# Antibody loops against an Acinetobacter DUF2147 protein

The surface this antibody covers is a stretch of β-strands with hydrophobic patches, bordered by an acidic loop and a short helix. It belongs to a DUF2147 domain-containing protein from Acinetobacter. All structures and effects described here come from a structural model: they are plausible predictions, unverified by experiment.

Target sequence: MKFKRILMGIISSTIACGVFAAPEWKIISKSDNGFIFFLDTNSVTNVSEVGYRQNKQFWVKELVVDDLEQDGLGVGDYRLNLLWINCSDDTFGGKAIAEYKKQKNGTFKHESYDSRSGYEVRMDPIIPGSVGESFVSHVCP

Starting antibody Fv: VH: EVQLVESGGGLVQPGGSLRLSCAASGFTLSGYAMSWVRQAPGKGLEWVSLIINEFFTSYADSVKGRFIISRDNSKNTLYLQMNSLRAEDTAVYYCARRGKGRAFDVWGQGTTVTVSS VL: DIQLTQSPSFLSASVGDRVTITCRASQGVGNLLAWYQQKPGKAPKLLIYGASNLQSGVPSRFSGSGSGTEFKLTISSLQPEDFATYYCQQVSIGQPPTFGQGTRLEIK

The two are predicted to dock like this:
Amino acid sequence: MKFKRILMGIISSTIACGVFAAPEWKIISKSDNGFIFFLDTNSVTNVSEVGYRQNKQFWVKELVVDDLEQDGLGVGDYRLNLLWINCSDDTFGGKAIAEYKKQKNGTFKHESYDSRSGYEVRMDPIIPGSVGESFVSHVCP
Amino acid sequence: EVQLVESGGGLVQPGGSLRLSCAASGFTLSGYAMSWVRQAPGKGLEWVSLIINEFFTSYADSVKGRFIISRDNSKNTLYLQMNSLRAEDTAVYYCARRGKGRAFDVWGQGTTVTVSS
Amino acid sequence: DIQLTQSPSFLSASVGDRVTITCRASQGVGNLLAWYQQKPGKAPKLLIYGASNLQSGVPSRFSGSGSGTEFKLTISSLQPEDFATYYCQQVSIGQPPTFGQGTRLEIK
């Protein structure tokens, strides 16, 4: 299947199949350091990789809303994070991350992508008061 | 001017701990992936750790479970917490910014860590 | 992990010479390879990114080539300031970004 195309923002499928739902972004947190976090509520699913099926996975958009005049990510740019969560022990980790820069014409350019094998995903405890609590409340039953 | 300045190196006993800092100026640290790279005396470069954001960090096998990369965006500063230090961790530690082509385009001057009895 | 092996490990050459340093990867890395120069007591300096792209401010006598598993750094006419140690680095997605062992280039 063409999961790597999702990371390049190619979620559009041919009409009839409905194989992939369009993102439905819901604000789940605002950080003090200039980011707004959105959950794609249509992306929540069980991990299919053998050995990790106890985890759920989901996409989180990390939108820059407060920034300085630099070449890196600035206001209007975003990261897409593919996260894993274990709802049984309230741990989570990053599986993949992609970065996008807003262009003058309003479109977005894919800038970078990083991913790791399931065994490399470090599952850390959710810290109270962190954005991680929002993941649990929206993703876990 | 884009600059990285490391600090916090020193002499420490085996089993001890040390926290390195890397102050960034001329750019917003949270907009880039950042890395630690070390170099033992007379040896080559060894990648240590990378942070893209709080959800995506990675480590060389030689330091997993002992070292923790982090950053404080309000201080524009990268950190490396080093625990359970060993003699083979003796090195100059550089922080580096990942740029075009995923290459490290900005480096600090390095800070020296010596792990000795 | 992807191992990078540089050859030669040590090279003696004269000013004006053309030198080539080879980096071989244990598995394919596409074009995700960088070259660095390091002088004693100094931090590494990026020369080449993406196998063949010259970093801003690097003299045009430096060039990179290759893809997949074999890469070369070439200095077309060696200058006195080029005597240093050179490192390749692979930066493949999903892999630790490992370095080669280094090539020390000295004046003959």

Numbering is sequential along each chain. HC and LC mark the antibody's heavy and light chains, and unmarked residues belong to the target. Each mutant is compared with the parent sequence, the best design so far.

## Heavy-chain CDR1 and CDR2

What does HC Gly26Tyr + HC Phe55Val do? HC Gly26 grazes Gln70. HC Phe55 sits among Phe37, Asn81, Leu83, Phe92, Val131 and Phe135, and forms a backbone hydrogen bond with Gly94.

Prediction: The pair is computed to be strongly unfavorable, and no reliable binding arrangement emerges. Valine is probably too small for this largely hydrophobic pocket, though the new tyrosine may share responsibility.

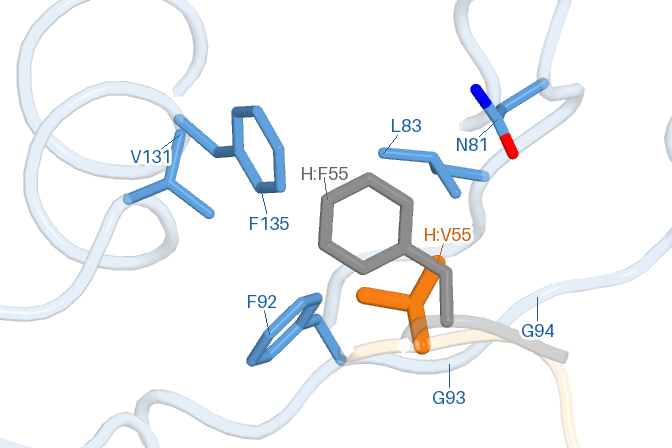
HC Phe55Val near Leu83, Phe92 and Phe135, with the old side chain gray, the new one orange and target residues blue. Dashes in these pictures mark polar contacts in a single prediction; some don't hold up in repeat predictions, and the text doesn't count them.

How does HC Gly31Arg + HC Phe56Tyr fare? HC Gly31 makes a backbone hydrogen bond with Leu73, while HC Phe56 lies against Ala96, Ile97, Asp114, Ser115 and Arg116.

Prediction: This mutant is computed to be favorable and becomes the parent sequence. The arginine keeps the Leu73 bond, adds bonds to the Asn33 and Asp66 backbones, and rests on Phe35, Val64 and Leu73. The tyrosine preserves the ring's contacts and bonds to the Ser115 backbone. Either addition could explain the gain.

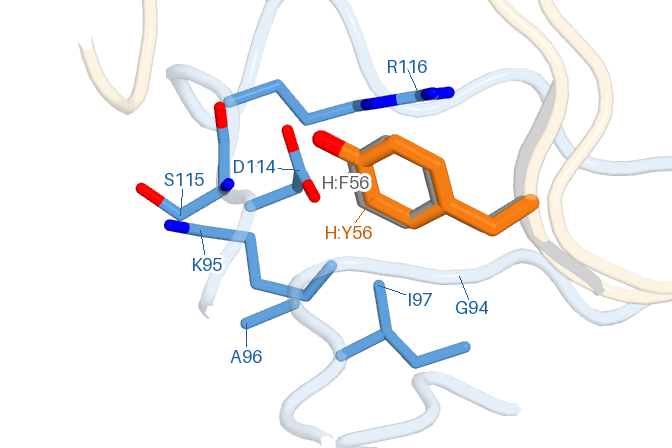
HC Phe56Tyr beside Ala96, Ile97 and Ser115.

## The CDR3 loops

What follows from HC Lys100Arg + LC Gly94Leu? HC Lys100 has no lasting target contact, and LC Gly94 only brushes Ser115.

Prediction: The computed effect is unfavorable. The arginine forms a salt bridge with Glu69 and the leucine meets Tyr113, but the antibody shifts. HC Arg31 loses Val64 and its bond to Leu73, which may outweigh the gains.

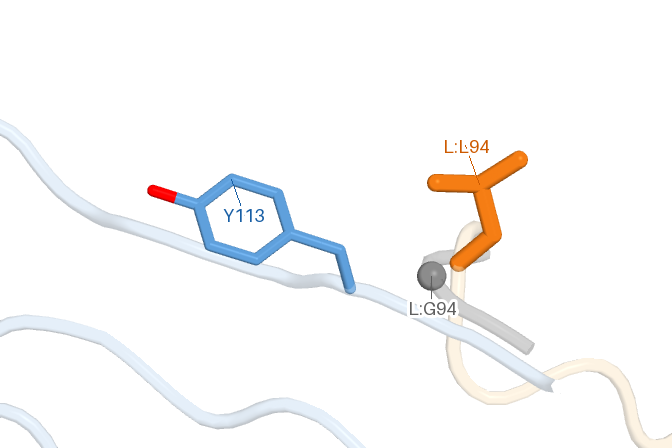
LC Gly94Leu near Tyr113, with the old binder superimposed on the new pose.

What about HC Lys100Arg + HC Arg102Tyr? The lysine is free of steady contacts, whereas HC Arg102 bonds to the Tyr113 backbone and forms a salt bridge with Asp114.

Prediction: This pair is computed to be unfavorable. In a shifted pose, HC Arg100 hardly reaches Gly72, while HC Tyr102 touches Gly72 and bonds to Glu99. Losing the salt bridge, along with HC Arg31's contacts with Phe35 and Val64, may be the cost.

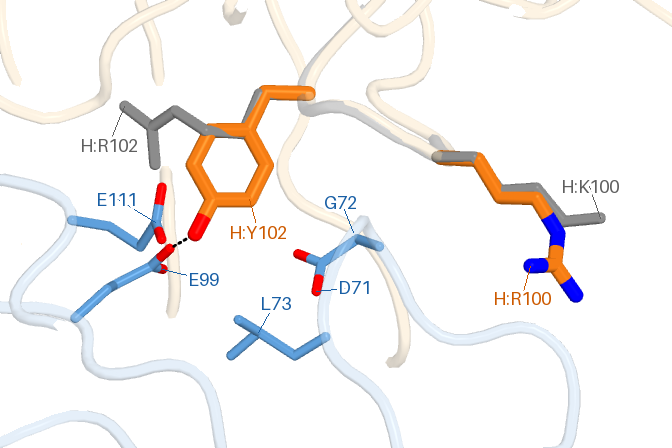
HC Arg102Tyr + HC Lys100Arg near Gly72 and Glu99, with the old binder superimposed on the new pose.

## Contacts around Ile97

How does the interface respond to HC Ser30Asp + HC Tyr56His? The serine's backbone bonds to Arg79, and the tyrosine spans Ala96, Ile97 and Asp114 through Arg116.

Prediction: A strongly unfavorable change is computed. The aspartate bonds to Asn33 and touches Phe35, but the histidine retains only Ala96 and Ile97. Its smaller ring seems unable to span the site, and added negative charge near the acidic loop may also hurt.

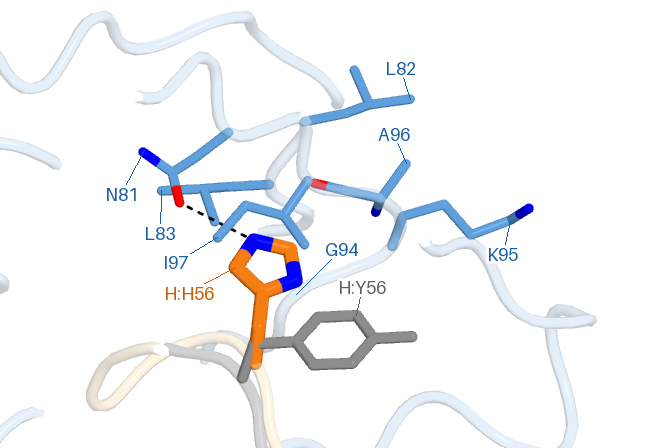
HC Tyr56His beside Ala96 and Ile97.

What happens with LC Gly94Leu + LC Gln95Lys? The glycine skims Ser115, and the glutamine makes no consistent contact.

Prediction: The combination is computed to be favorable and is carried forward. The antibody repositions, settling the leucine against Ile97, Ala98, Ser112 and Tyr113, and the lysine against Asp114. Added nonpolar contact and complementary charge plausibly help. The same leucine appeared in a poorer mutant, so its companion substitution seems to matter.

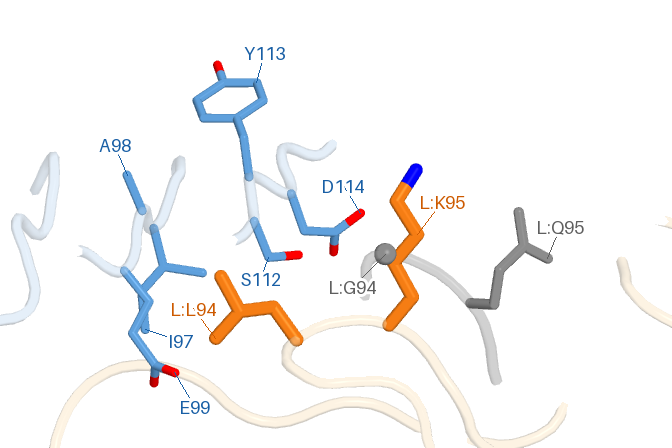
LC Gly94Leu + LC Gln95Lys near Ile97, Tyr113 and Asp114, with the old binder superimposed on the new pose.

Where does HC Arg31Gln + HC Tyr56His lead? In the current parent, the arginine pairs with Asp66, bonds to the Asp32 backbone and touches Asn33 and Gln70. The tyrosine covers Gly94, Ala96 and Ile97 and bonds to Asp114 and Arg116.

Prediction: The result is computed to be highly unfavorable. Glutamine still touches Asn33 and Gln70 but cannot form a salt bridge. Histidine bonds to Asn81 and the Ala96 backbone, which apparently does not make up for the lost bonds and charge pairing.

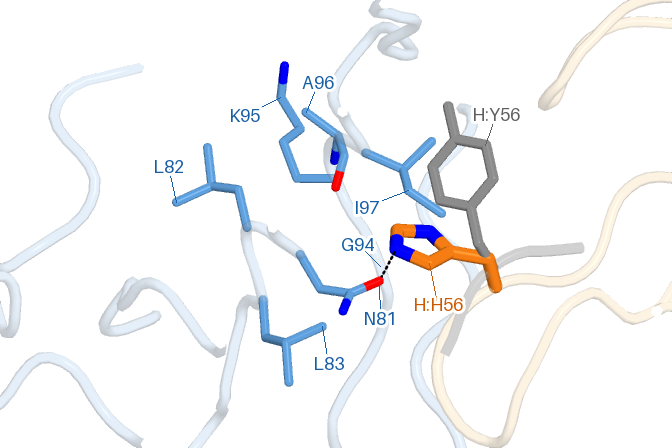
HC Tyr56His near Asn81, Ala96 and Ile97.

## Heavy-chain CDR3 near Glu99

How does HC Lys100Arg + HC Arg102Tyr behave in this parent? HC Lys100 now touches Glu69. HC Arg102 contacts Gly72, bonds to the Asp71 backbone and pairs with Glu99, but lies near positively charged Lys101.

Prediction: Here the computed effect is strongly unfavorable. The tyrosine bonds to Glu99 and Ser112, and the new arginine touches Gly72. The pose moves, costing HC Arg31 its packing against Asn33 and Gln70, and HC Ile52 its contact with Arg79. That disturbance may contribute.

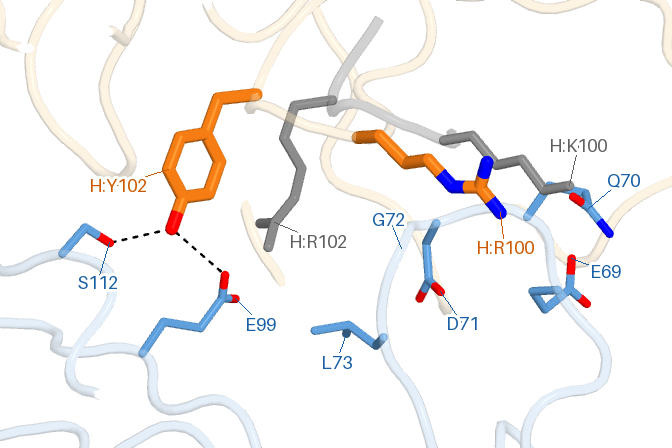
HC Arg102Tyr + HC Lys100Arg near Gly72, Glu99 and Ser112.

And HC Arg102Tyr + LC Val91Pro? The arginine again sits by Asp71, Gly72, Glu99 and Lys101, while the valine has no stable target contact.

Prediction: This pairing is computed to be favorable, giving a new parent sequence. The tyrosine bonds to Glu99 without bringing positive charge near Lys101, and HC Arg31 gains contacts with Phe35, Asp66 and Glu69. The proline stays clear of the target but might shape its loop. Since the tyrosine also occurs in two poorer mutants, it cannot take sole credit.

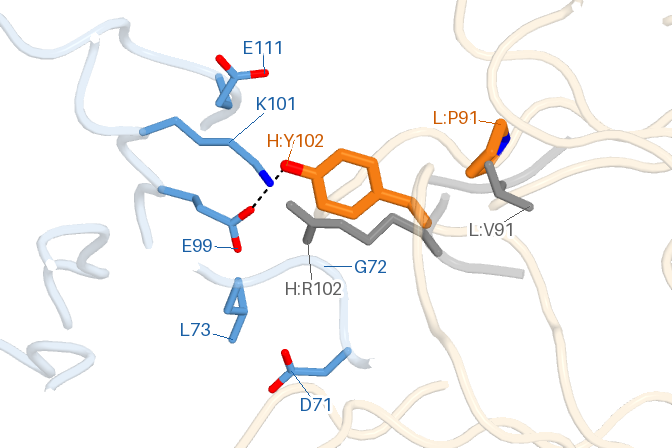
HC Arg102Tyr + LC Val91Pro near Glu99 and Lys101.

## The acidic loop and the strand surface

What is the effect of HC Arg31Gly + HC Tyr56Phe? The arginine now forms salt bridges with Asp66 and Asp71, bonds to the Asn33 and Asp66 backbones, and touches Phe35 and Glu69. The tyrosine bonds to Asp114, Arg116 and the Ser115 backbone.

Prediction: Restoring these starting residues is computed to be very unfavorable. Glycine makes only glancing contacts, and phenylalanine keeps most of the packing but none of the hydrogen bonds. The missing polar interactions are the likely cause.

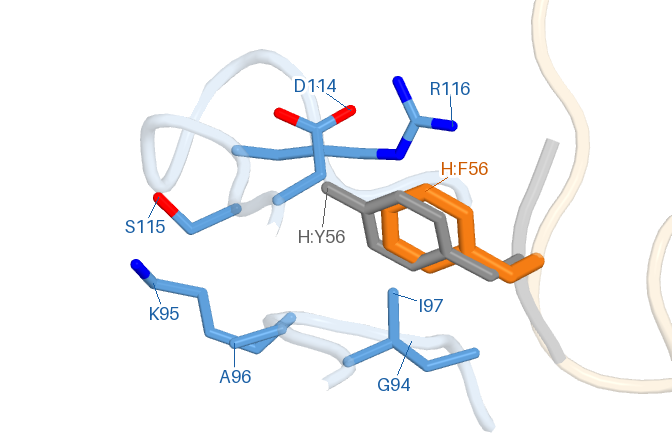
HC Tyr56Phe beside Ile97, Asp114 and Arg116.

What comes of HC Tyr56Asn + HC Tyr102Gly? The first tyrosine reaches from Ala96 and Ile97 to Asp114 and Arg116, and the second bonds to Glu99.

Prediction: The mutant is computed to be strongly unfavorable. The model finds no dependable placement, so contacts cannot be compared. Removing two rings together may leave too little supporting surface.

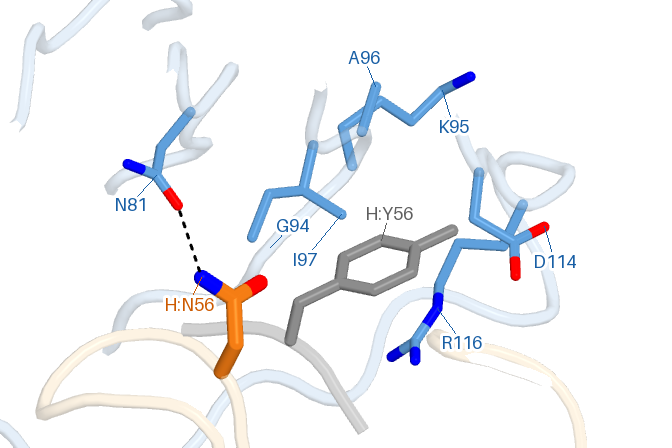
HC Tyr56Asn near Ile97, Asp114 and Arg116.

How does HC Tyr32Pro + HC Tyr56Asn compare? HC Tyr32 lies along Glu69, Gln70 and Asp71, bonding to Glu69 and the Gln70 backbone. HC Tyr56 holds the contacts just described.

Prediction: An unfavorable effect is computed. Proline touches only Asp71, while asparagine touches Ile97 and bonds to Asn81. Both cover less surface, which probably explains the decline, although this mutant shows that the asparagine need not abolish the modelled pose.

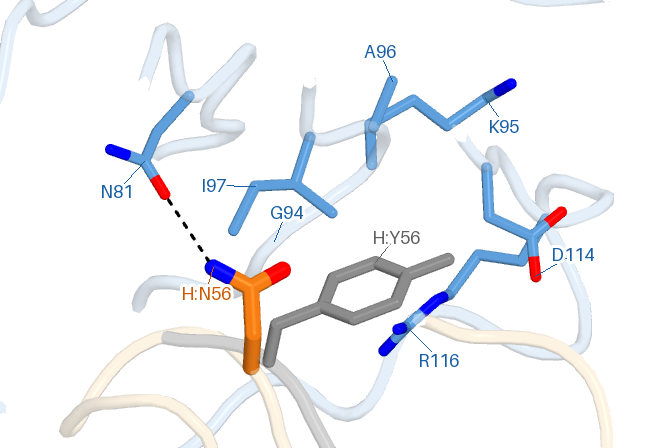
HC Tyr56Asn near Asn81 and Ile97.

What does HC Arg31Gly + LC Leu94Gly bring? The arginine engages Asp66 and Asp71, and the leucine rests on Ile97, Ala98, Ser112 and Tyr113.

Prediction: These substitutions are computed to be strongly unfavorable. Both glycines barely reach the target, and HC Tyr32 loses its bonds to the acidic loop. New salt bridges from HC Arg98 to Asp71 and Glu99 apparently cannot compensate.

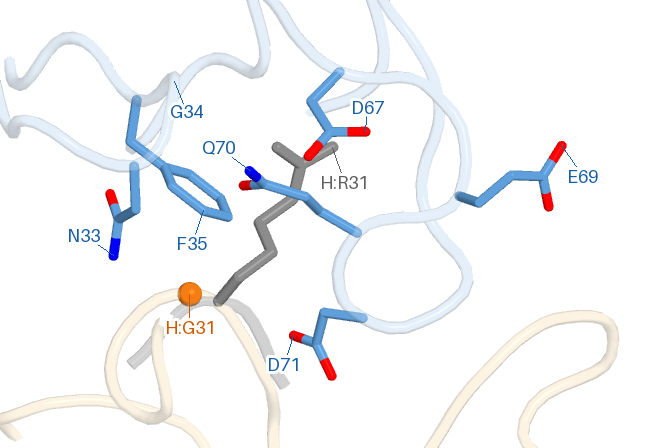
HC Arg31Gly near Asn33, Phe35 and Asp71.

How about HC Arg31His + HC Ile52Tyr? The arginine pairs with the same two aspartates, while the isoleucine touches Arg79 and Ile97.

Prediction: The computed outcome is highly unfavorable. Histidine, shorter and mostly neutral, touches Asn33, Leu68 and Gln70 without salt bridges. The tyrosine only grazes Arg79, suggesting that its extra bulk finds no useful fit.

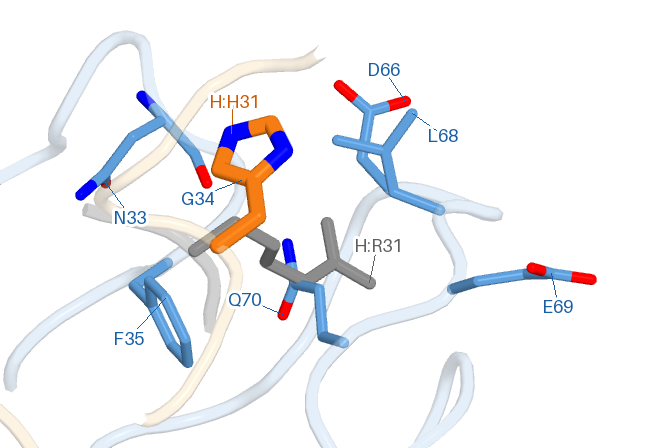
HC Arg31His near Asn33, Leu68 and Gln70.

## The whole interface

The best design combines HC Gly31Arg + HC Phe56Tyr + HC Arg102Tyr with LC Val91Pro + LC Gly94Leu + LC Gln95Lys. It is computed to be far more favorable than the start, with a confidently modelled interface.

Final sequence: VH: EVQLVESGGGLVQPGGSLRLSCAASGFTLSRYAMSWVRQAPGKGLEWVSLIINEFYTSYADSVKGRFIISRDNSKNTLYLQMNSLRAEDTAVYYCARRGKGYAFDVWGQGTTVTVSS VL: DIQLTQSPSFLSASVGDRVTITCRASQGVGNLLAWYQQKPGKAPKLLIYGASNLQSGVPSRFSGSGSGTEFKLTISSLQPEDFATYYCQQPSILKPPTFGQGTRLEIK

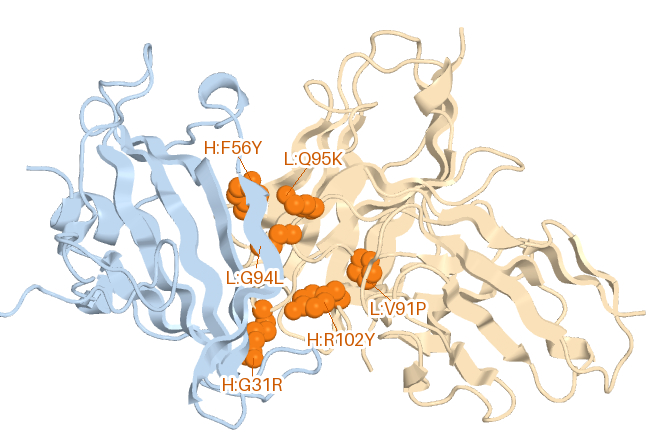
The final complex, with the target pale blue, the binder pale orange and side chains that differ from the start as orange spheres.

Because substitutions were tested in pairs, individual preferences remain inferences. The predictions favor a large hydrophobic ring at HC Phe55, in the pocket lined by Phe37, Leu83, Phe92, Val131 and Phe135. They favor a ring that also hydrogen-bonds at HC Tyr56, and a long cation at HC Arg31 facing Asp66 and Asp71, with HC Tyr32 alongside. LC Leu94 supplies nonpolar bulk near Ile97 and Tyr113, LC Lys95 complements Asp114, and HC Tyr102, accompanied by LC Pro91, bonds to Glu99.

The predictions argue against shrinking these contact residues or stripping their polar groups. They also discourage HC Lys100Arg, since every mutant carrying it falls behind its parent, even when it adds a salt bridge.